Nanobody substitutions against the DUF1905 domain protein of Agreia bicolorata

The nanobody covers a surface of the Agreia bicolorata DUF1905 domain-containing protein where strands rich in aromatic side chains meet several loops. Every structure and every effect on binding described here comes from computation, not measurement.

Target sequence: MKPVIFDAQLYSLPSTNAWVFVSLPLDASDEIRERTSVPRPGFGSVYVTATIGSTTWTTSIFPESGGGPYVLPVKKTVRSAEGIAVGDTATVTVEIDLSRY

Starting nanobody: QVQLVESGGGSVQAGGSLRLSCAASGYSLEDYAIGWFRQAPGKEREGVAALRPFLGRSYYADSVKGRFTVSLDNAKNTVYLQMNSLKPEDTALYYCAAVDPLRNPGFKPSDWDYWGQGTQVTVSA

Structure prediction before any mutation:
Amino acid sequence: MKPVIFDAQLYSLPSTNAWVFVSLPLDASDEIRERTSVPRPGFGSVYVTATIGSTTWTTSIFPESGGGPYVLPVKKTVRSAEGIAVGDTATVTVEIDLSRY
Amino acid sequence: QVQLVESGGGSVQAGGSLRLSCAASGYSLEDYAIGWFRQAPGKEREGVAALRPFLGRSYYADSVKGRFTVSLDNAKNTVYLQMNSLKPEDTALYYCAAVDPLRNPGFKPSDWDYWGQGTQVTVSA
Repeated sequence: MKPVIFDAQLYSLPSTNAWVFVSLPLDASDEIRERTSVPRPGFGSVYVTATIGSTTWTTSIFPESGGGPYVLPVKKTVRSAEGIAVGDTATVTVEIDLSRY
Repeated sequence: QVQLVESGGGSVQAGGSLRLSCAASGYSLEDYAIGWFRQAPGKEREGVAALRPFLGRSYYADSVKGRFTVSLDNAKNTVYLQMNSLKPEDTALYYCAAVDPLRNPGFKPSDWDYWGQGTQVTVSA
């Protein structure tokens, strides 16, 4: 699957101030959902390799209820390395290893 | 070091209710994925419910949907499993489990790192 490249604003959820996310584009989310639709563990989440700036890390993206955009956690080590915070916009690259699915 | 302690098990008649608790020490449960599993005699351990607090998401096995509810009380650092409309088939040893929230655990027990010792639930006809 081609890498997904997008700009997104970092945000936190009301349920936890410690967690920071970006949302993937809906069209990319729909393709990911289709390409990973086989029965699997993980409650619909997908392993990805994410890149912001010069920092690349492995993590998961998580589905929204109702089939909306996937969300990507942006951990503190990444935010510190790239000098970004809640409210900032970052260019994000997401790659999926389909061999897991 | 992560320690999980289940409580609240017991015996009830079919159609009854129980609430299981899983208290944690050494870490905050809202920073983990938390799961409930069960094992009946002679059967493999199976997933029942799971919670990803950082997303506000809960997940259920088909056999318990609509009857069981998982929740987290952050102030008490305790996860609950509310079990309603209990059936004899729900009789099992119930386990609480936790794992790094960014992993992709499903109901596969080998994907979970930390386990409690279990609490027995017995449902009589």

Residues are numbered sequentially along each chain, not by an antibody scheme. At the start, the binder's CDR2 lies against target W19, F21, F43, F62 and E64. Its CDR3 shares W19, F43 and F62, and also reaches target S45, Y47, S60 and P73. Every substitution is in the binder, and each trial is compared with the parent, the best design up to that point.

Trial 1. F54->L ranks worse than the parent. In CDR2, the phenylalanine rests against target W19, F21 and F62. The leucine variant cannot be placed reliably, so its contacts are unknown, but a shorter, branched side chain may fill this aromatic patch less well.

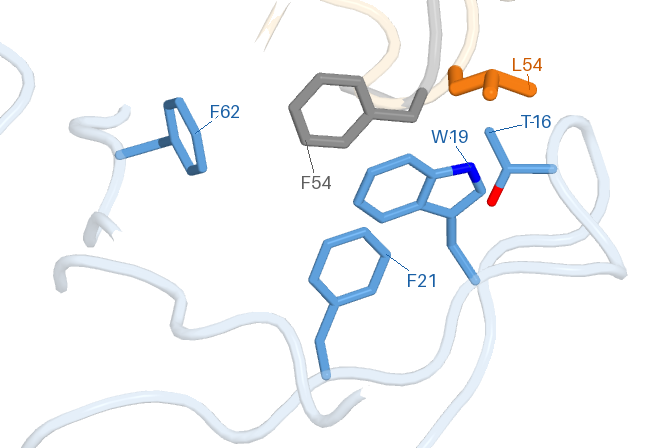
F54->L beside target T16, W19, F21 and F62, with the old side chain gray, the new one orange and target residues blue. Throughout, dashed lines are the polar contacts of just the one model drawn; the text goes by what most predictions agree on, which may be fewer bonds.

Trial 2. L102->S gives a poorer predicted binder. This CDR3 leucine sits against target W19, F62 and P73, while its backbone hydrogen bonds to target S60. No dependable binding mode emerges with serine, which probably leaves that nonpolar surface uncovered.

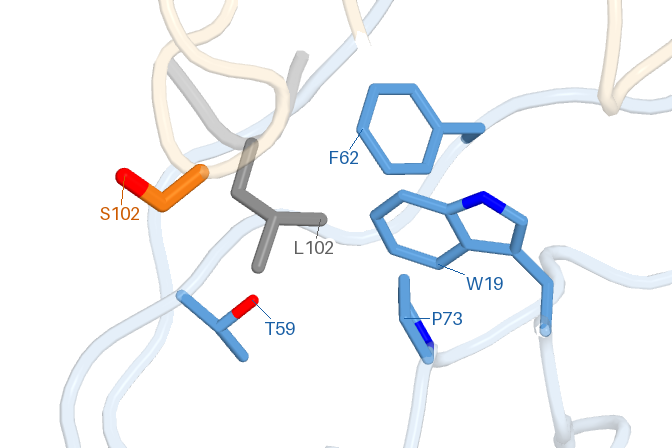
L102->S, with the variant laid onto the parent's pose, near target W19, T59, F62 and P73.

Trial 3. With P105->V, the design ranks better, and it becomes the parent. The CDR3 proline only grazes target F43, and valine similarly brushes target G42 and F43. Such light contacts do not explain the gain. Removing the proline ring may let the loop settle more comfortably.

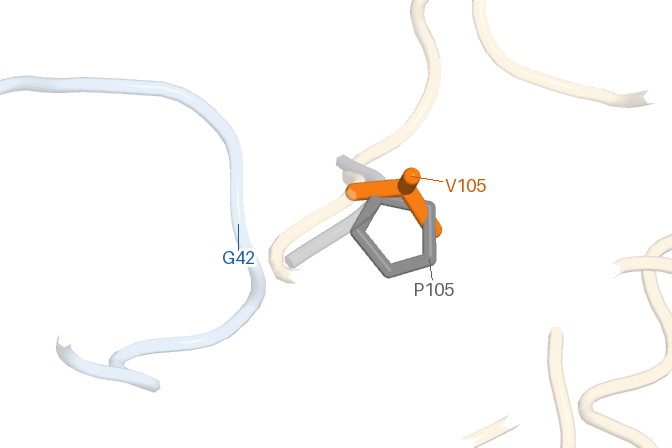
P105->V next to target G42.

Trial 4. P101->A + N104->S makes a better predicted binder, and both CDR3 substitutions are carried forward. Alanine keeps the proline's contact with target W19. Serine, like asparagine, lies against target S45 and Y47 and hydrogen bonds to S45 and, through its backbone, to Y47, although it gives up a bond to target Y101. New hydrogen bonds link binder R52 to target S45 and binder R103 to target Y47. Smaller side chains may seat the loop more snugly, but neither substitution can be credited separately.

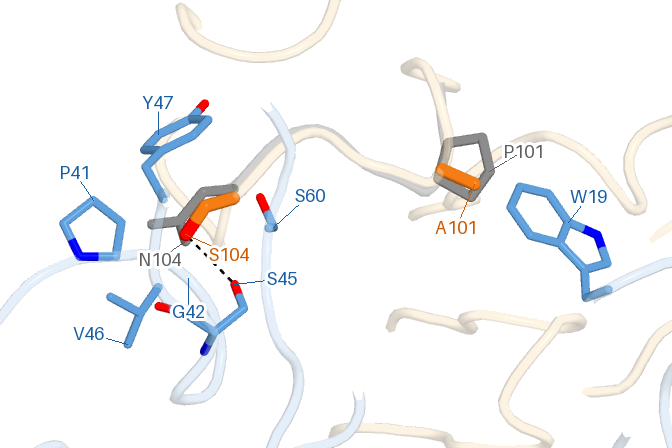
P101->A + N104->S among target W19, S45, Y47 and S60.

Trial 5. Y59->M + V105->S ranks far worse. In the parent, Y59 of CDR2 leans on target F43, and V105 skims the target loop from P41 to S45. The variant's placement is too uncertain to read contacts from. Loss of the aromatic ring, of the nonpolar valine or of both could be responsible.

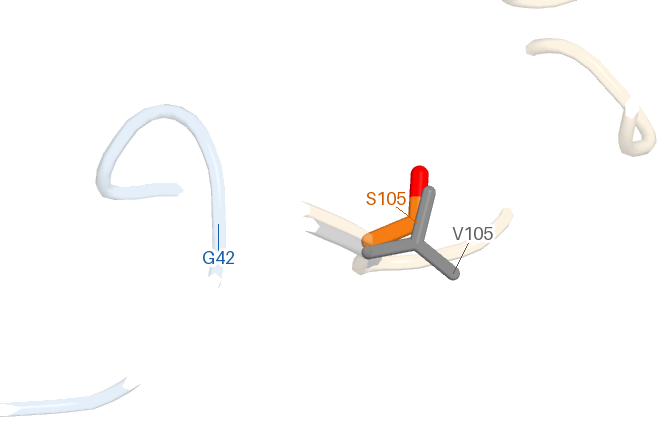
V105->S next to target G42.

Trial 6. L55->I + D111->W yields a poorer predicted binder. Isoleucine in CDR2 meets target F21 and F62 just as leucine does, and neither residue at CDR3 position 111 holds a lasting target contact. Binder R52 loses its hydrogen bonds to target S45 and the G42 backbone. That hints at a small shift in seating, without showing which substitution causes it.

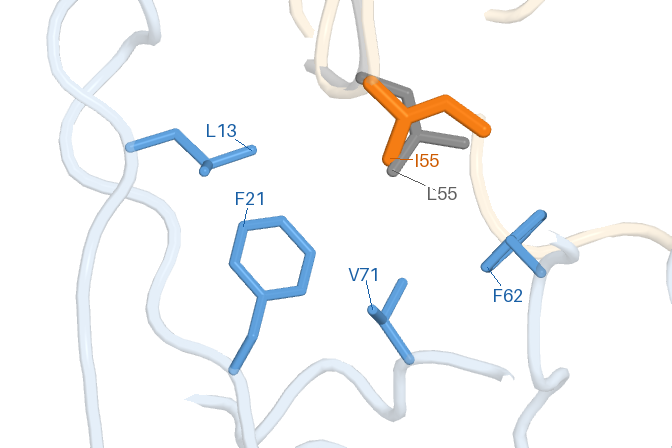
L55->I among target L13, F21, F62 and V71.

Trial 7. K108->R leaves the ranking about level, so the parent stays. The CDR3 lysine makes no persistent contact, and arginine just reaches target P41. A backbone hydrogen bond forms between binder V105 and target G42, while the one from binder R52 to target S45 disappears. A swap that preserves charge at the rim seems to matter little.

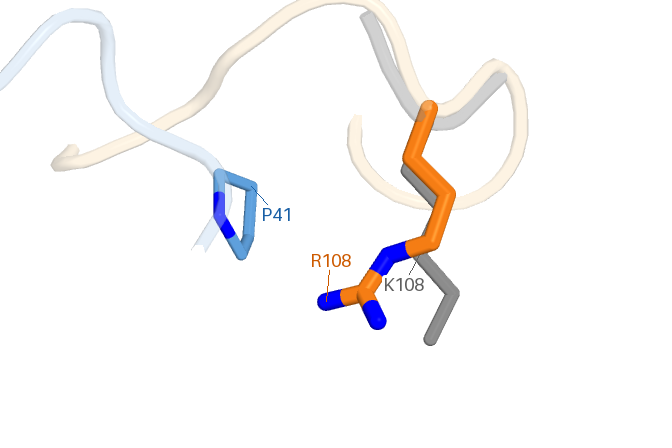
K108->R near target P41.

Trial 8. S104->V is a far poorer predicted binder. Serine's hydroxyl suits the polar site at target S45, and its backbone bonds to target Y47. Valine instead lies against target F43, retaining only a backbone bond to S45. Binder V105 takes over the contact with Y47, and new backbone bonds join binder L102 to target S60 and binder V105 to target F43. Meanwhile, binder R52 loses its bonds to target G42 and S45, and binder L55 leaves target F62. A branched, nonpolar side chain apparently pushes the loop into a less favorable arrangement.

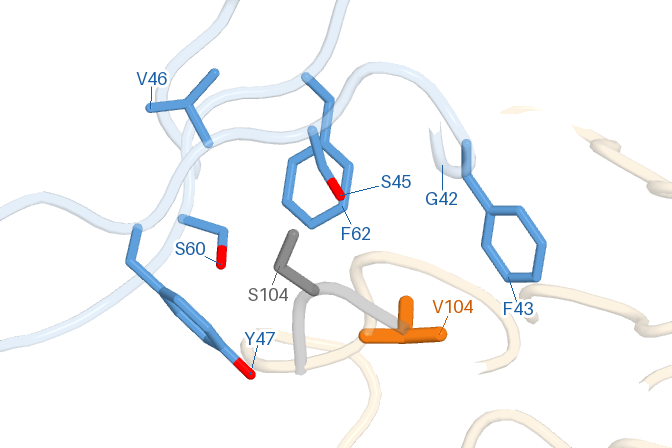
S104->V with target F43, S45, Y47, S60 and F62.

Trial 9. After S104->N + F107->H, the design ranks far worse. The pair replaces the serine bonded to target S45 and Y47 and the CDR3 phenylalanine resting on target F43, and the resulting complex is modelled unreliably. Asparagine was accommodated in earlier parents, which casts suspicion on the more polar histidine, though the two effects cannot be separated.

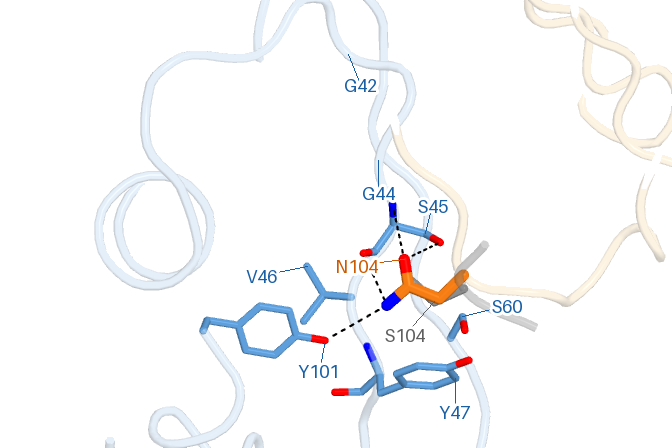
S104->N near target S45, Y47, S60 and Y101.

Trial 10. L55->F + R103->N ranks worse. Phenylalanine keeps leucine's contacts with target F21 and F62 and extends to V71, and binder F54 picks up target T16. However, the short asparagine only brushes target Y47 and S60, where arginine hydrogen bonded to Y47. The salt bridge from binder R57 to target E64 also goes. The added nonpolar contact does not appear to offset the other changes.

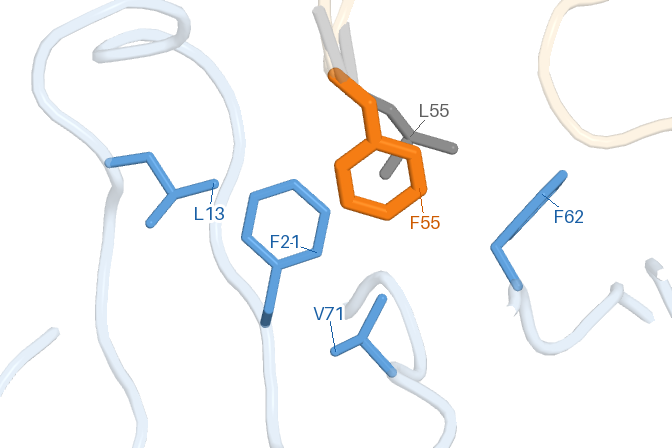
L55->F among target L13, F21, F62 and V71.

Trial 11. A101->W produces a far poorer predicted binder. Alanine fits against target W19, as proline did before it. With tryptophan, the nanobody finds no convincing position on the target, suggesting that there is too little room here for a large ring system.

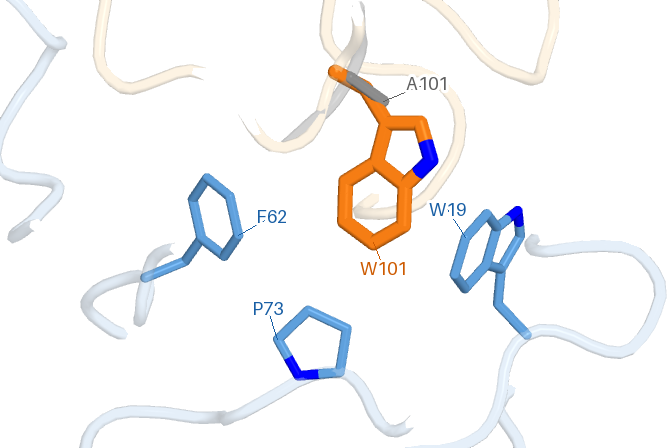
A101->W near target W19, F62 and P73.

Trial 12. Y59->L + S104->R ranks far worse. Leucine still contacts target F43. Arginine preserves the backbone-mediated bonds with target S45 and Y47, but loses serine's bond to the S45 side chain and brings a positive charge close to target R40. Binder R52 and R103 also lose their hydrogen bonds to the target. Repulsion and crowding are plausible causes, and the missing tyrosine may contribute.

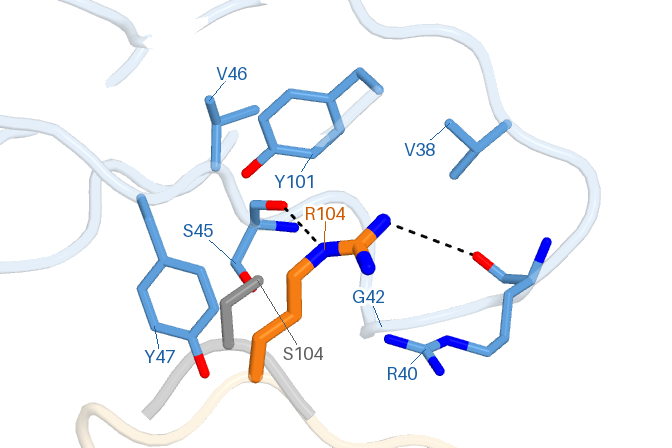
S104->R near target R40, S45, Y47 and Y101.

Trial 13. F54->L + L55->F makes a far poorer predicted binder. Leucine at 54 keeps target W19 and F21 but trades F62 for T16, while phenylalanine at 55 adds target V71 to F21 and F62. The hydrogen bonds of binder R52 and the salt bridge of binder R57 are lost. Moving the ring one position along evidently does not rescue leucine at 54, perhaps because shape matters more here than overall hydrophobicity.

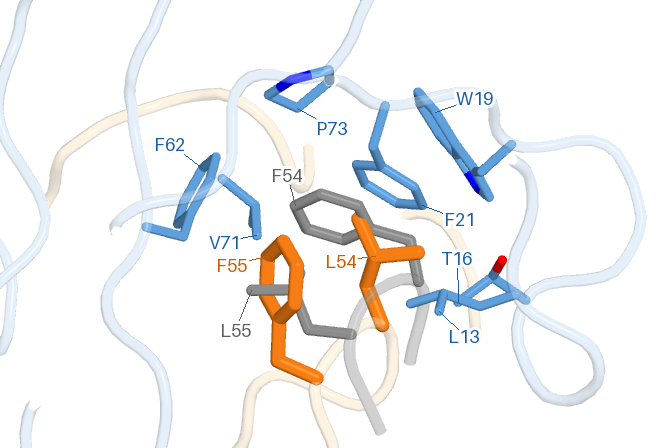
F54->L + L55->F against target T16, W19, F21, F62 and V71.

Trial 14. F54->M + R57->H ranks better and becomes the parent. Methionine retains target W19, F21 and F62 and also reaches P73. Histidine sits only lightly by target P63 and E64, giving up arginine's backbone bond to the former and salt bridge to the latter. Binder R52 loses its bonds to target G42 and S45, and binder L102 loses target F62. The gain despite these losses suggests that flexible, unbranched methionine fits the patch in a way leucine cannot, although histidine may share the credit.

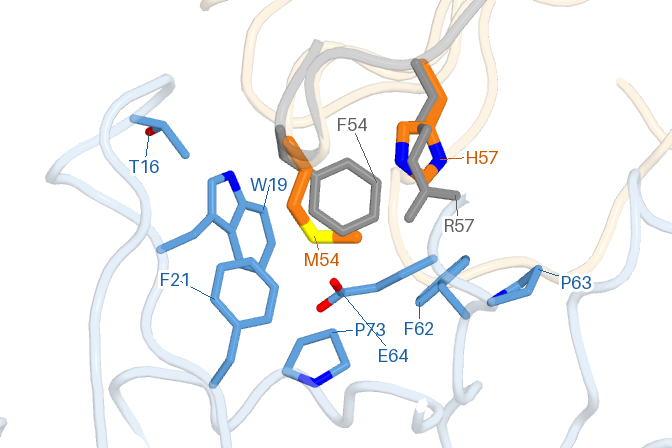
F54->M + R57->H with target W19, F21, F62, P63, E64 and P73.

Trial 15. G56->S + F107->T is a far poorer predicted binder. Serine in CDR2 grazes target S15, as glycine does. Threonine abandons phenylalanine's contact with target F43 and merely skims P41 and G42, and the bond from binder R103 to target Y47 is lost. Uncovering F43 is the likelier cause, though replacing glycine could also strain CDR2.

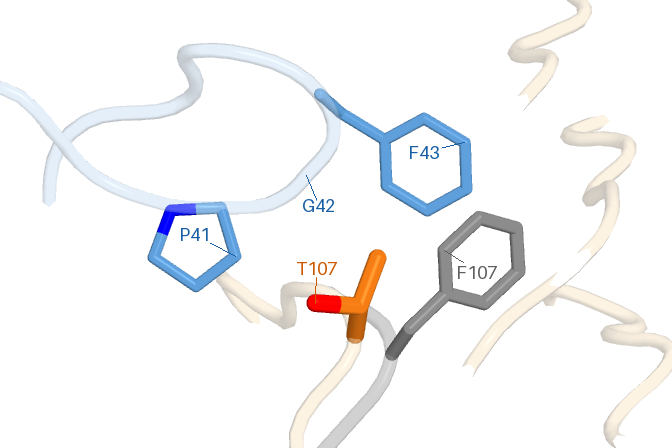
F107->T beside target P41, G42 and F43.

Trial 16. With L55->A + F107->M, the design ranks far worse. The parent's leucine covers target F21 and F62, and its phenylalanine covers target F43. The variant has no trustworthy modelled arrangement, possibly because both nonpolar patches lose cover at once.

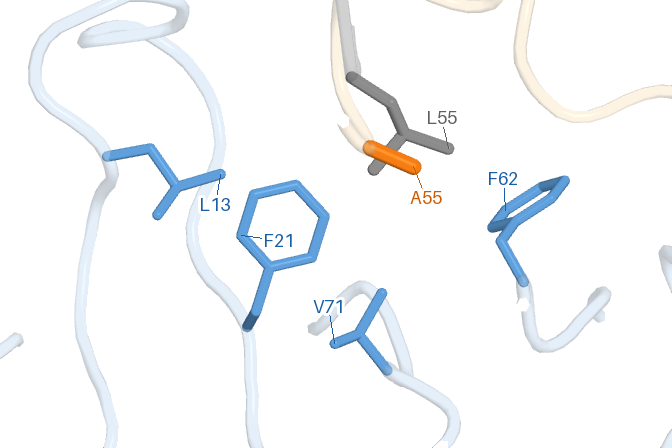
L55->A among target L13, F21, F62 and V71.

Trial 17. A50->I ranks about the same and is not kept. Both alanine and isoleucine at this CDR2 position contact target F43. There seems to be room for the larger side chain, but no clear reward for it.

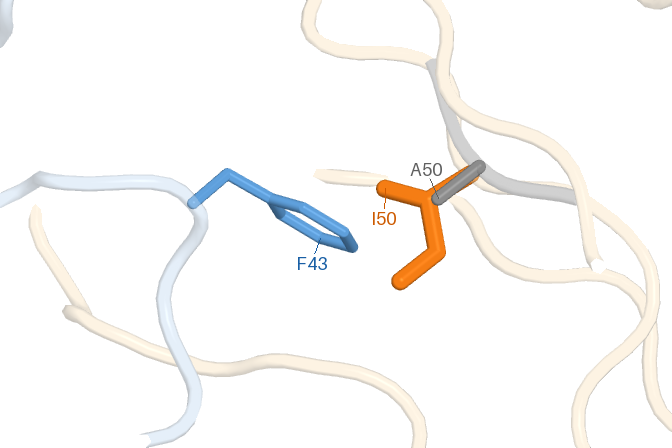
A50->I beside target F43.

Trial 18. Y59->K gives a far poorer predicted binder. Lysine still lies against target F43, so the contacts alone do not explain the drop. A flexible, charged chain probably replaces a flat ring poorly here, consistent with the losses in the paired trials that put methionine or leucine at this position.

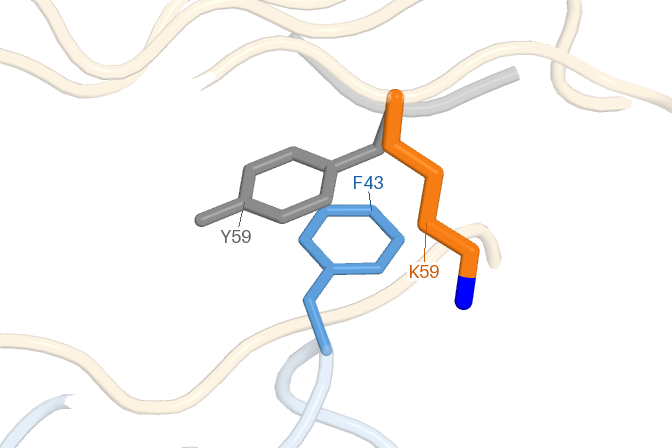
Y59->K beside target F43.

The best design overall is that of trial 14, carrying F54->M + R57->H + P101->A + N104->S + P105->V. It is a far better predicted binder than the start, and its interface is modelled with confidence.

Final nanobody: QVQLVESGGGSVQAGGSLRLSCAASGYSLEDYAIGWFRQAPGKEREGVAALRPMLGHSYYADSVKGRFTVSLDNAKNTVYLQMNSLKPEDTALYYCAAVDALRSVGFKPSDWDYWGQGTQVTVSA

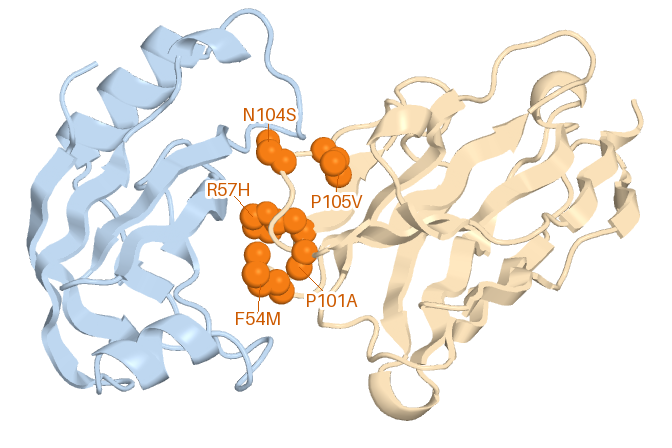
The final complex, with the target pale blue, the binder pale orange and the side chains that differ from the start shown as orange spheres.

The predictions favor a binder that covers both of this target's nonpolar patches and hydrogen bonds to the stretch around S45, Y47 and S60. On the patch formed by target W19, F21, F62 and P73, they favor methionine or phenylalanine at binder 54, leucine at 55 and 102, and a compact residue such as alanine at 101. Around target F43, they favor aromatic rings at binder 59 and 107, with alanine or isoleucine at 50. The evidence for 55 and 107 comes only from paired substitutions.

At target S45 and Y47, the predicted preference is for a small polar side chain at binder 104, with serine in the best design, flanked by arginine at 103 to bond to Y47 and valine rather than proline at 105. The salt bridge to target E64 and the hydrogen bonds of binder R52 appear dispensable, since the best design lacks them. The choices to avoid, as modelled, are leucine at binder 54, lysine at 59, tryptophan at 101, serine at 102, valine at 104 and probably a positive charge near target R40.